User: The target is an SRPBCC family protein from Halobacteria.

Target sequence: MCEVSVSRFVPATPEEVERLLTPARLIDAEGSFAVRETTERDGQTVVTAGRAGLELTFVFESGECRLSYEQVRGPLAQLSTTLSYESDDEGTTLTLESTVATGGPGIVDRVAAWKRKGELQRAIASLTRDL

Starting minibinder: SIRQQIRILKRLKRRVFRALSYLIREAARSGEGGFERVRALKLYKKIARFLVNAVINELKIELAAEEAQ

Predicted complex (target, then binder):
């Protein structure tokens, strides 16, 4: 299992950042899968996404200045992601963190983490583009 | 270098594939439970191929951009 993290400062208030953050937008911003459906299940937002014959399901959980998800269906043995944002005097810092595992040898987990870092970099850039 | 990273990933891909292919053949020779193990190993092989190919493709794009400058 591997952990990856990216951060970015924007000159916007936390309220402006929060307005742009939705579960579907986060998955779409990662750039690997197209969002197919967003539903509610047991008080949690569930996003399904797909591409090239793969289908994934993510269960989201929200908190104070935080949006998290877990992959409950998909190709990885573990995929957990947390987006958090924290105000400072000049704006807001966003942080995306993921934990990934493939269920096999650690060298393959590191390749998955490499790919995941690219996805997080694309996601944070896309989410902050309009700020 | 980006070329060296691509070369390393291609070598890793070959080694992982060889090991998984061996394990699939061994599971196929097993009796009870062998089919389930073959199915699981084939799925993991597909996932591993997808992951390694995705990173190699991203590196090829970066290499092309670097060489265009």
């Amino acid at each position: 299992m591997c952990e990856v993290s990216v951060s970015r400062f924007v000159p916007a208030t936390p309220e402006e950042v929060e307005r742009l953050l939705t579960p579907a937008r986060l998955i779409d911003a990662e750039g690997s899968f197209a969002v197919r459906e967003t539903t509610e299940r047991d008080g949690q937002t569930v996003v399904t996404a797909g591409r090239a014959g793969l289908e994934l399901t993510f269960v989201f959980e929200s908190g104070e200045c935080r949006l998290s998800y877990e992959q409950v269906r998909g190709p990885l043995a573990q995929l957990s992601t947390t987006l958090s944002y924290e105000s400072d005097d000049e704006g807001t810092t966003l942080t995306l963190e993921s934990t990934v595992a493939t269920g096999g040898p650690g060298i393959v987990d590191r390749v998955a983490a490499w790919k995941r870092k690219g996805e997080l970099q694309r996601a944070i850039a896309s989410l902050t583009r309009d700020l | 270098s980006i070329r060296q990273q691509i070369r390393i990933l291609k070598r890793l891909k070959r080694r992982v594939f060889r090991a998984l292919s061996y394990l699939i053949r061994e599971a196929a020779r097993s009796g009870e439970g062998g089919f389930e193990r073959v199915r699981a190993l084939k799925l993991y092989k597909k996932i591993a191929r997808f992951l390694v190919n995705a990173v190699i493709n991203e590196l090829k794009i970066e290499l092309a951009a670097e060489e265009a400058q």

Model: Every structure and change in binding here is a prediction, not a measurement.

User: Real talk, is phenylalanine in place of the binder's Val52 bad news for binding?

Model: No, good news: predicted binding rises. Both side chains reach from the binder's second helix to the target's Val111, and the larger ring probably covers that nonpolar spot more fully. This variant becomes the incumbent, the design the next step builds on.

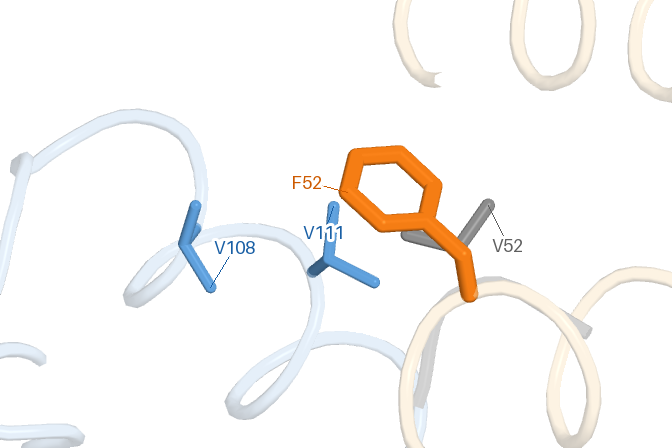
Phenylalanine (orange) in place of Val52 (gray), with the target's Val108 and Val111 in blue. These views use one predicted model apiece and draw its polar contacts as dashes; the text follows the consensus of the predictions, so the two can differ.

User: How does lysine in place of Ala40 look for binding?

Model: Poor; computed binding deteriorates, so alanine stays. Neither residue makes lasting contact with the target from this second-helix position, so the contacts don't explain the loss.

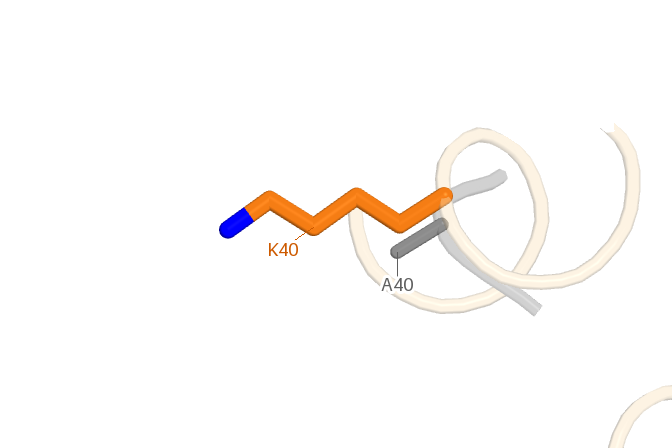
Lysine in place of Ala40, with no target residue close enough to draw.

User: Relative to the incumbent, does histidine in place of Leu59 make a tighter or a looser binder?

Model: Looser, by prediction, and leucine stays. Both lie against the target's Trp114 from late in the second helix. Histidine is more polar, which may make it a poorer partner for that broad aromatic surface.

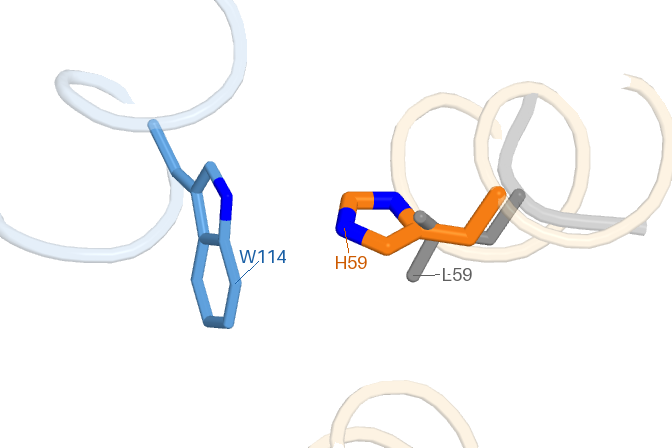
Histidine in place of Leu59, beside the target's Trp114.

User: Is isoleucine in place of Leu51 bad news?

Model: No, modelled binding rises, and the substitution is kept. This second-helix position holds on to the target's Ala112 and trades Leu76 for Val111. Elsewhere, the binder's Leu9, Val16 and Phe50 gain contact with the target's Val111, Val108 and Phe33, respectively. Branching nearer the backbone may seat both binder helices better.

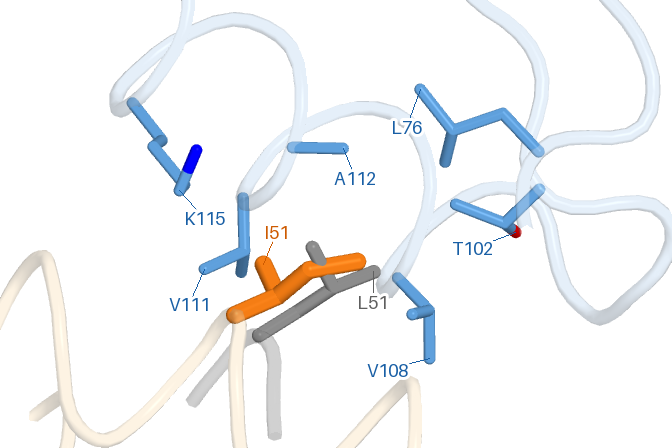
Isoleucine in place of Leu51, with target residues including Leu76, Val111 and Ala112.

User: How does glycine in place of Ala54 look?

Model: Very promising: predicted binding improves greatly, and glycine joins the incumbent. Alanine rests against the target's Lys115, which glycine only grazes. The binder's Lys46 gains a hydrogen bond to the target's Gly53 backbone and contact with neighbouring Leu54, while the binder's Phe50 reaches the target's Ala52. Glycine usually destabilizes helices, but losing the methyl group may let this one settle closer.

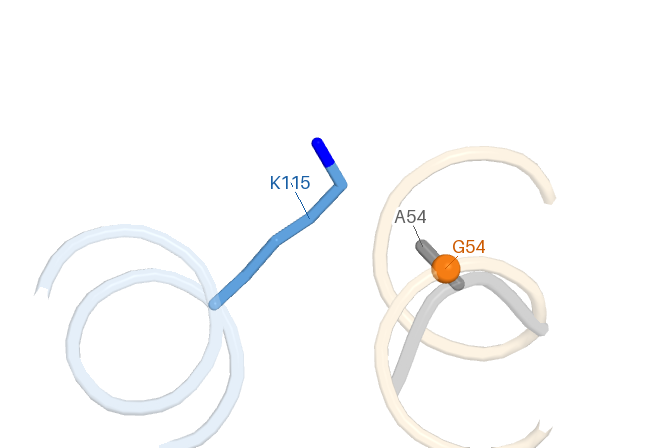
Glycine in place of Ala54, beside the target's Lys115.

User: Is the variant with glutamine in place of Glu58 tighter or looser than the incumbent?

Model: Neither; expected affinity is about the same, and glutamate stays. Its salt bridge from the second helix to the target's Arg122 becomes a hydrogen bond, suggesting that a neutral polar partner serves about as well.

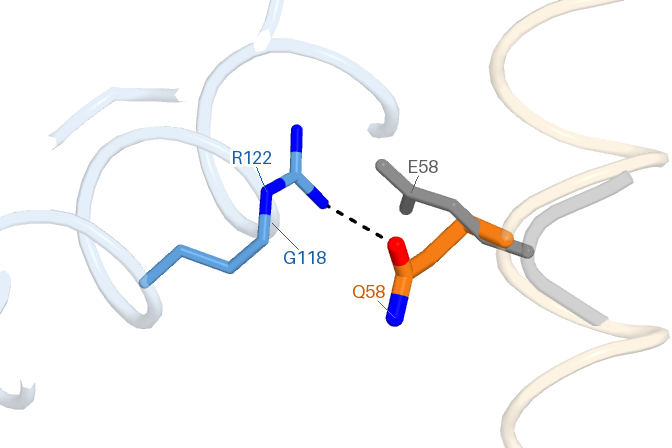
Glutamine in place of Glu58, with the target's Gly118 and Arg122.

User: Real talk, is glutamate in place of Ile51 bad news?

Model: Yes, predicted binding suffers badly, so isoleucine stays. It nestles against the target's Val111 and Ala112, whereas the glutamate variant cannot be placed reliably on the target. The cost of burying a charge in that nonpolar patch is a likely cause.

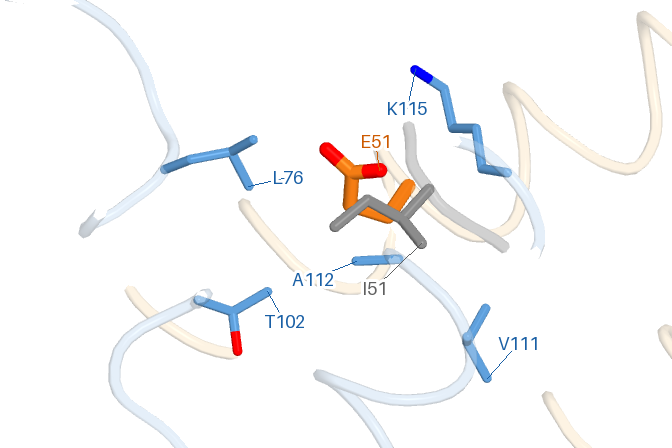
Glutamate in place of Ile51, with target residues including Val111 and Ala112.

User: How does glutamine in place of Phe50 look for binding?

Model: Very poor; modelled binding deteriorates sharply. From the second helix, the ring spans the target's Phe33, Arg51, Ala52, Leu54 and Lys115. Glutamine only brushes Leu54 and Lys115, and the binder's Lys46 loses its hydrogen bond and its contact with the target's Leu54. A flexible amide apparently cannot fill this space, so phenylalanine remains.

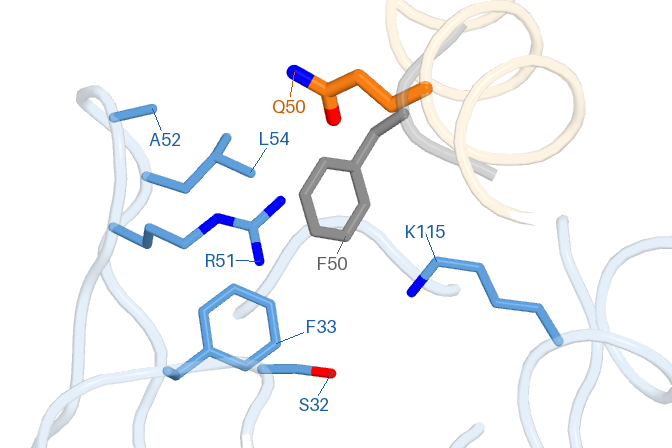
Glutamine in place of Phe50, with target residues including Phe33, Leu54 and Lys115.

User: Tighter or looser with glycine in place of Ala40?

Model: Neither; computed affinity roughly matches the incumbent, which keeps alanine. Neither residue engages the target steadily, so there seems to be little contact to lose.

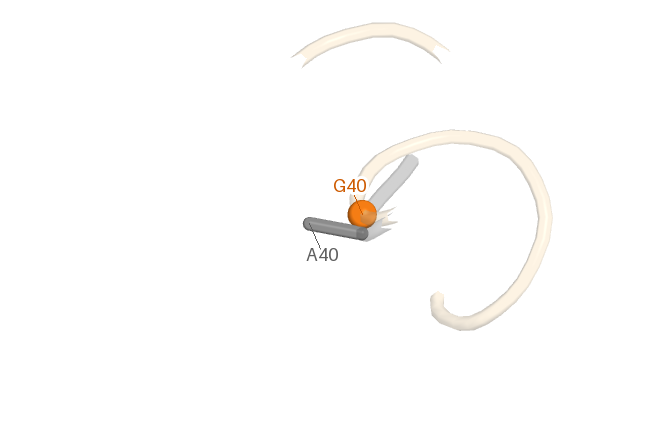
Glycine in place of Ala40, with no target residue near enough to show.

User: Is alanine in place of Phe52 bad news for binding?

Model: Yes, predicted binding falls steeply, and phenylalanine is retained. The ring covers the target's Val111, while the alanine variant has no dependable bound arrangement. With phenylalanine also beating valine, this position appears to reward nonpolar bulk.

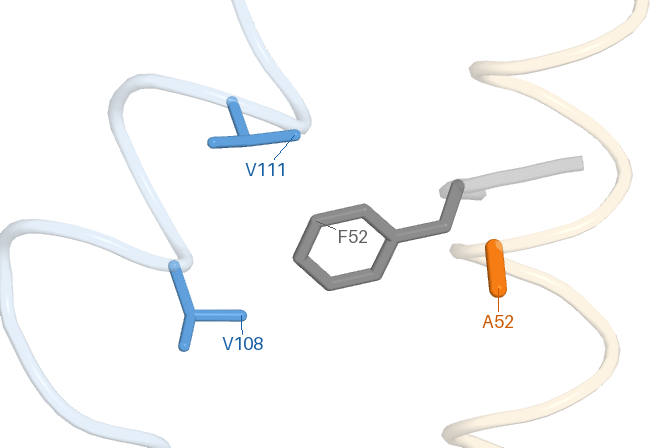
Alanine in place of Phe52, with the target's Val108 and Val111.

User: How does glutamate in place of Val55 look?

Model: Very poor; expected binding is far weaker, so valine stays. It meets the target's Trp114 and Lys115 from the second helix. Glutamate keeps both, adds Val111 and hydrogen-bonds to the Lys115 backbone, and the binder's Tyr44 gains the target's Val108. However, the binder's Gln5 and Leu59 both lose Trp114. A partly buried charge and a loosened grip on that tryptophan probably outweigh the gains.

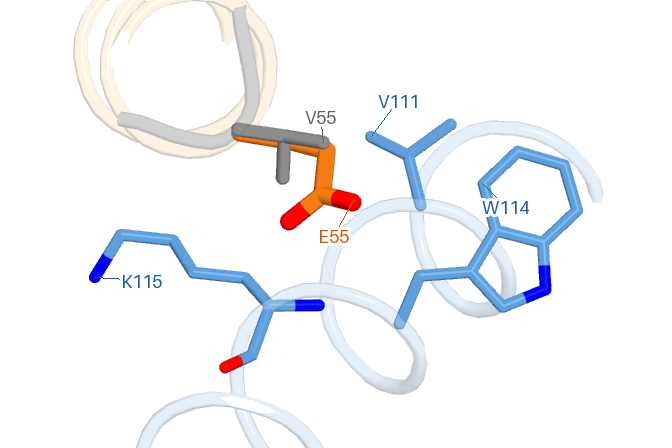
Glutamate in place of Val55, with the target's Val111, Trp114 and Lys115.

User: Relative to the incumbent, is binding tighter or looser with alanine in place of Lys46?

Model: Neither; predicted affinity is about level, and lysine stays. Alanine gives up this second-helix position's contacts with the target's Gly53 and Leu54, hydrogen bond included, and the binder's Phe50 loses the target's Ala52. Those interactions seem to contribute little overall.

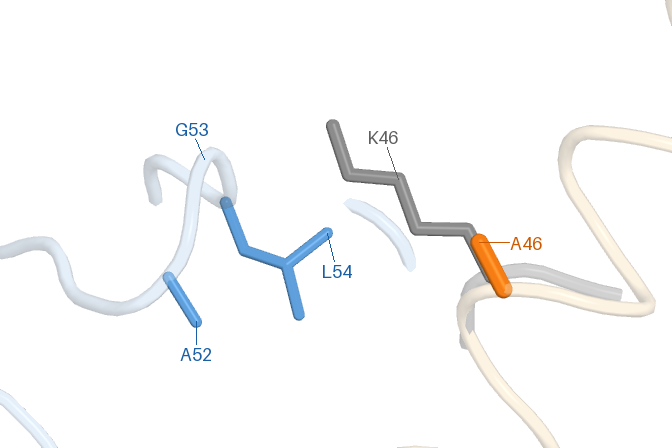
Alanine in place of Lys46, with the target's Ala52, Gly53 and Leu54.

User: Is isoleucine in place of Lys46 bad news?

Model: No, it's neutral news in the predictions, and the incumbent stands. Like alanine, isoleucine has no lasting target contact, and the same interactions disappear. This suggests that the large gain from the binder's Gly54 does not depend on the lysine's hydrogen bond.

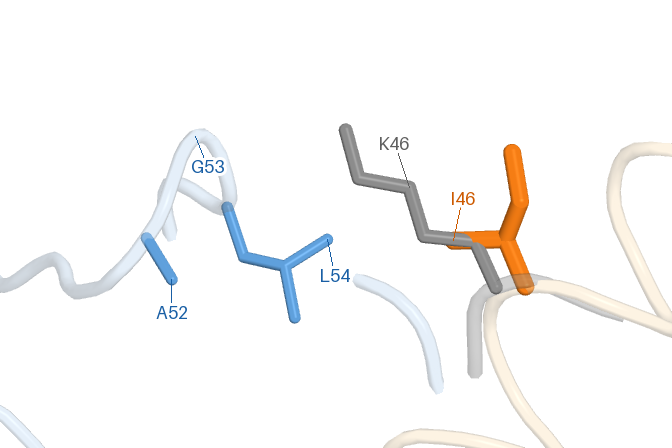
Isoleucine in place of Lys46, with the target's Ala52, Gly53 and Leu54.

User: How does proline in place of Ile47 look for binding?

Model: Very poor; computed binding drops heavily, and the substitution is rejected. Isoleucine leans on the target's Pro75, but where the proline variant sits is uncertain. Proline lacks the backbone hydrogen that helices rely on, so it probably distorts the second helix.

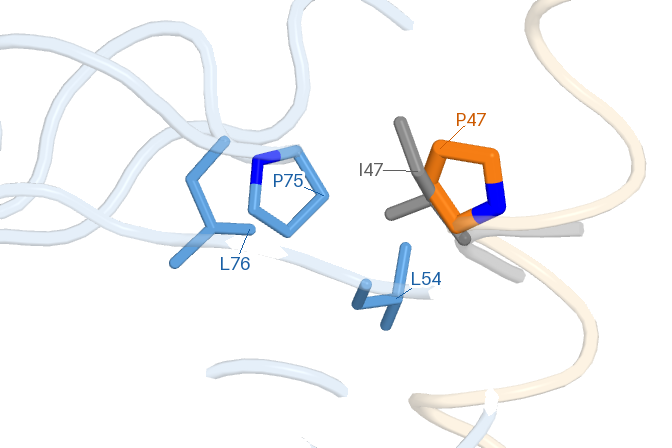
Proline in place of Ile47, with the target's Leu54, Pro75 and Leu76.

User: And with leucine in place of Ile47, tighter or looser?

Model: Tighter, as modelled, so leucine is carried forward. It keeps the target's Pro75 and also reaches Leu76, perhaps because it branches farther from the backbone. The binder's Phe50 adds the target's Ser32, while the binder's Lys46 loses its hydrogen bond.

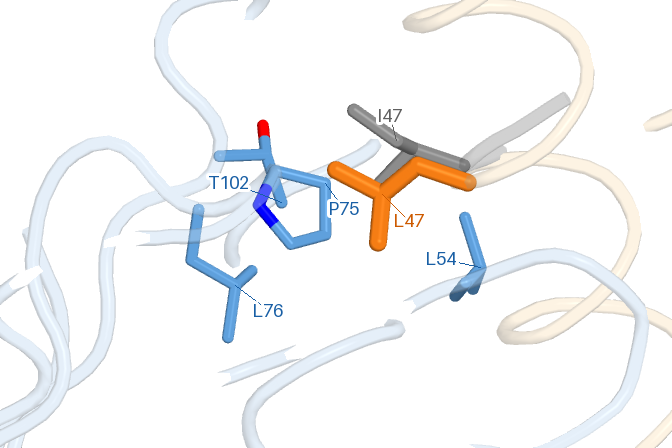
Leucine in place of Ile47, with target residues including Pro75 and Leu76.

User: Real talk, is proline in place of Phe50 bad news?

Model: Yes, predicted binding suffers severely, so the incumbent holds. The ring's contacts with the target's Ser32, Phe33, Arg51, Ala52, Leu54 and Lys115 shrink to a faint touch on Lys115, and the binder's Lys46 leaves the target's Gly53 and Leu54. The binder's Tyr44 and Phe52 gain the target's Val108, and Leu47 gains the target's Thr102, without compensating. Losing the ring probably hurts, as with glutamine, and proline may also bend the helix.

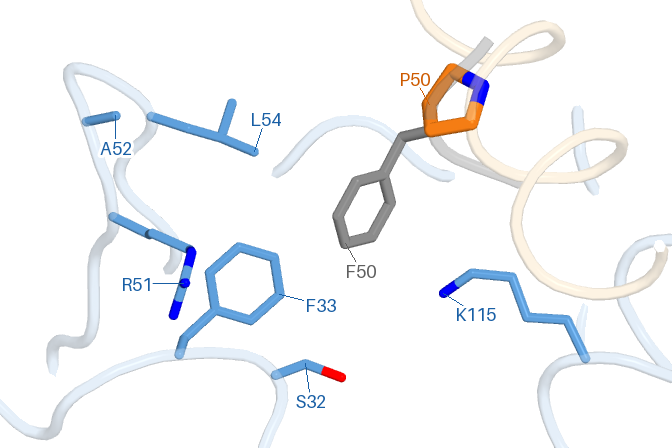
Proline in place of Phe50, with target residues including Ser32, Phe33, Leu54 and Lys115.

User: Which design comes out best overall?

Model: The one combining Leu47, Ile51, Phe52 and Gly54. It is predicted to bind far better than the start, and its interface is modelled with confidence.

Final sequence: SIRQQIRILKRLKRRVFRALSYLIREAARSGEGGFERVRALKLYKKLARFIFNGVINELKIELAAEEAQ

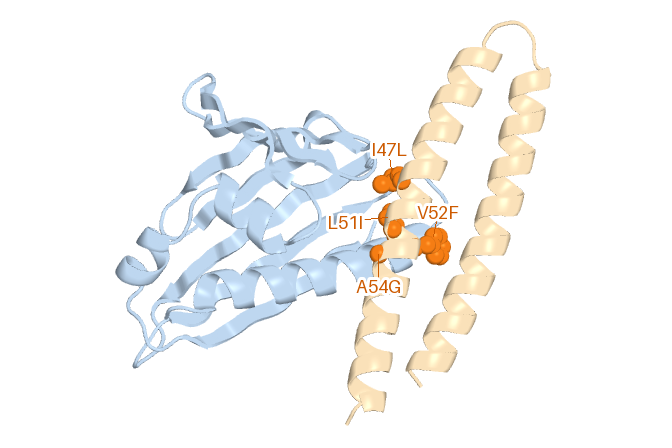
The whole final complex, target in pale blue and binder in pale orange, with side chains that differ from the start as orange spheres.

User: So what does this target want from a binder?

Model: The predictions favor a closely fitted, mostly nonpolar face on the binder's second helix. They prefer a broad ring at 50 for the region around the target's Phe33 and Leu54, another at 52 for the target's Val111, and glycine at 54 opposite the target's Lys115. Shape matters even at equal size, with leucine preferred at 47 and isoleucine at 51.

The binder's nonpolar Val55 and Leu59 suit the target's Trp114. The binder's Gln5, Leu9, Leu12, Val16, Leu43 and Tyr44 also line the interface, though no step tests them. Position 46 tolerates alanine or isoleucine, and 58 accepts glutamine.

The predictions argue against glutamate at 51 or 55, proline at 47 or 50, glutamine at 50, a small side chain at 52, histidine at 59 and lysine at 40.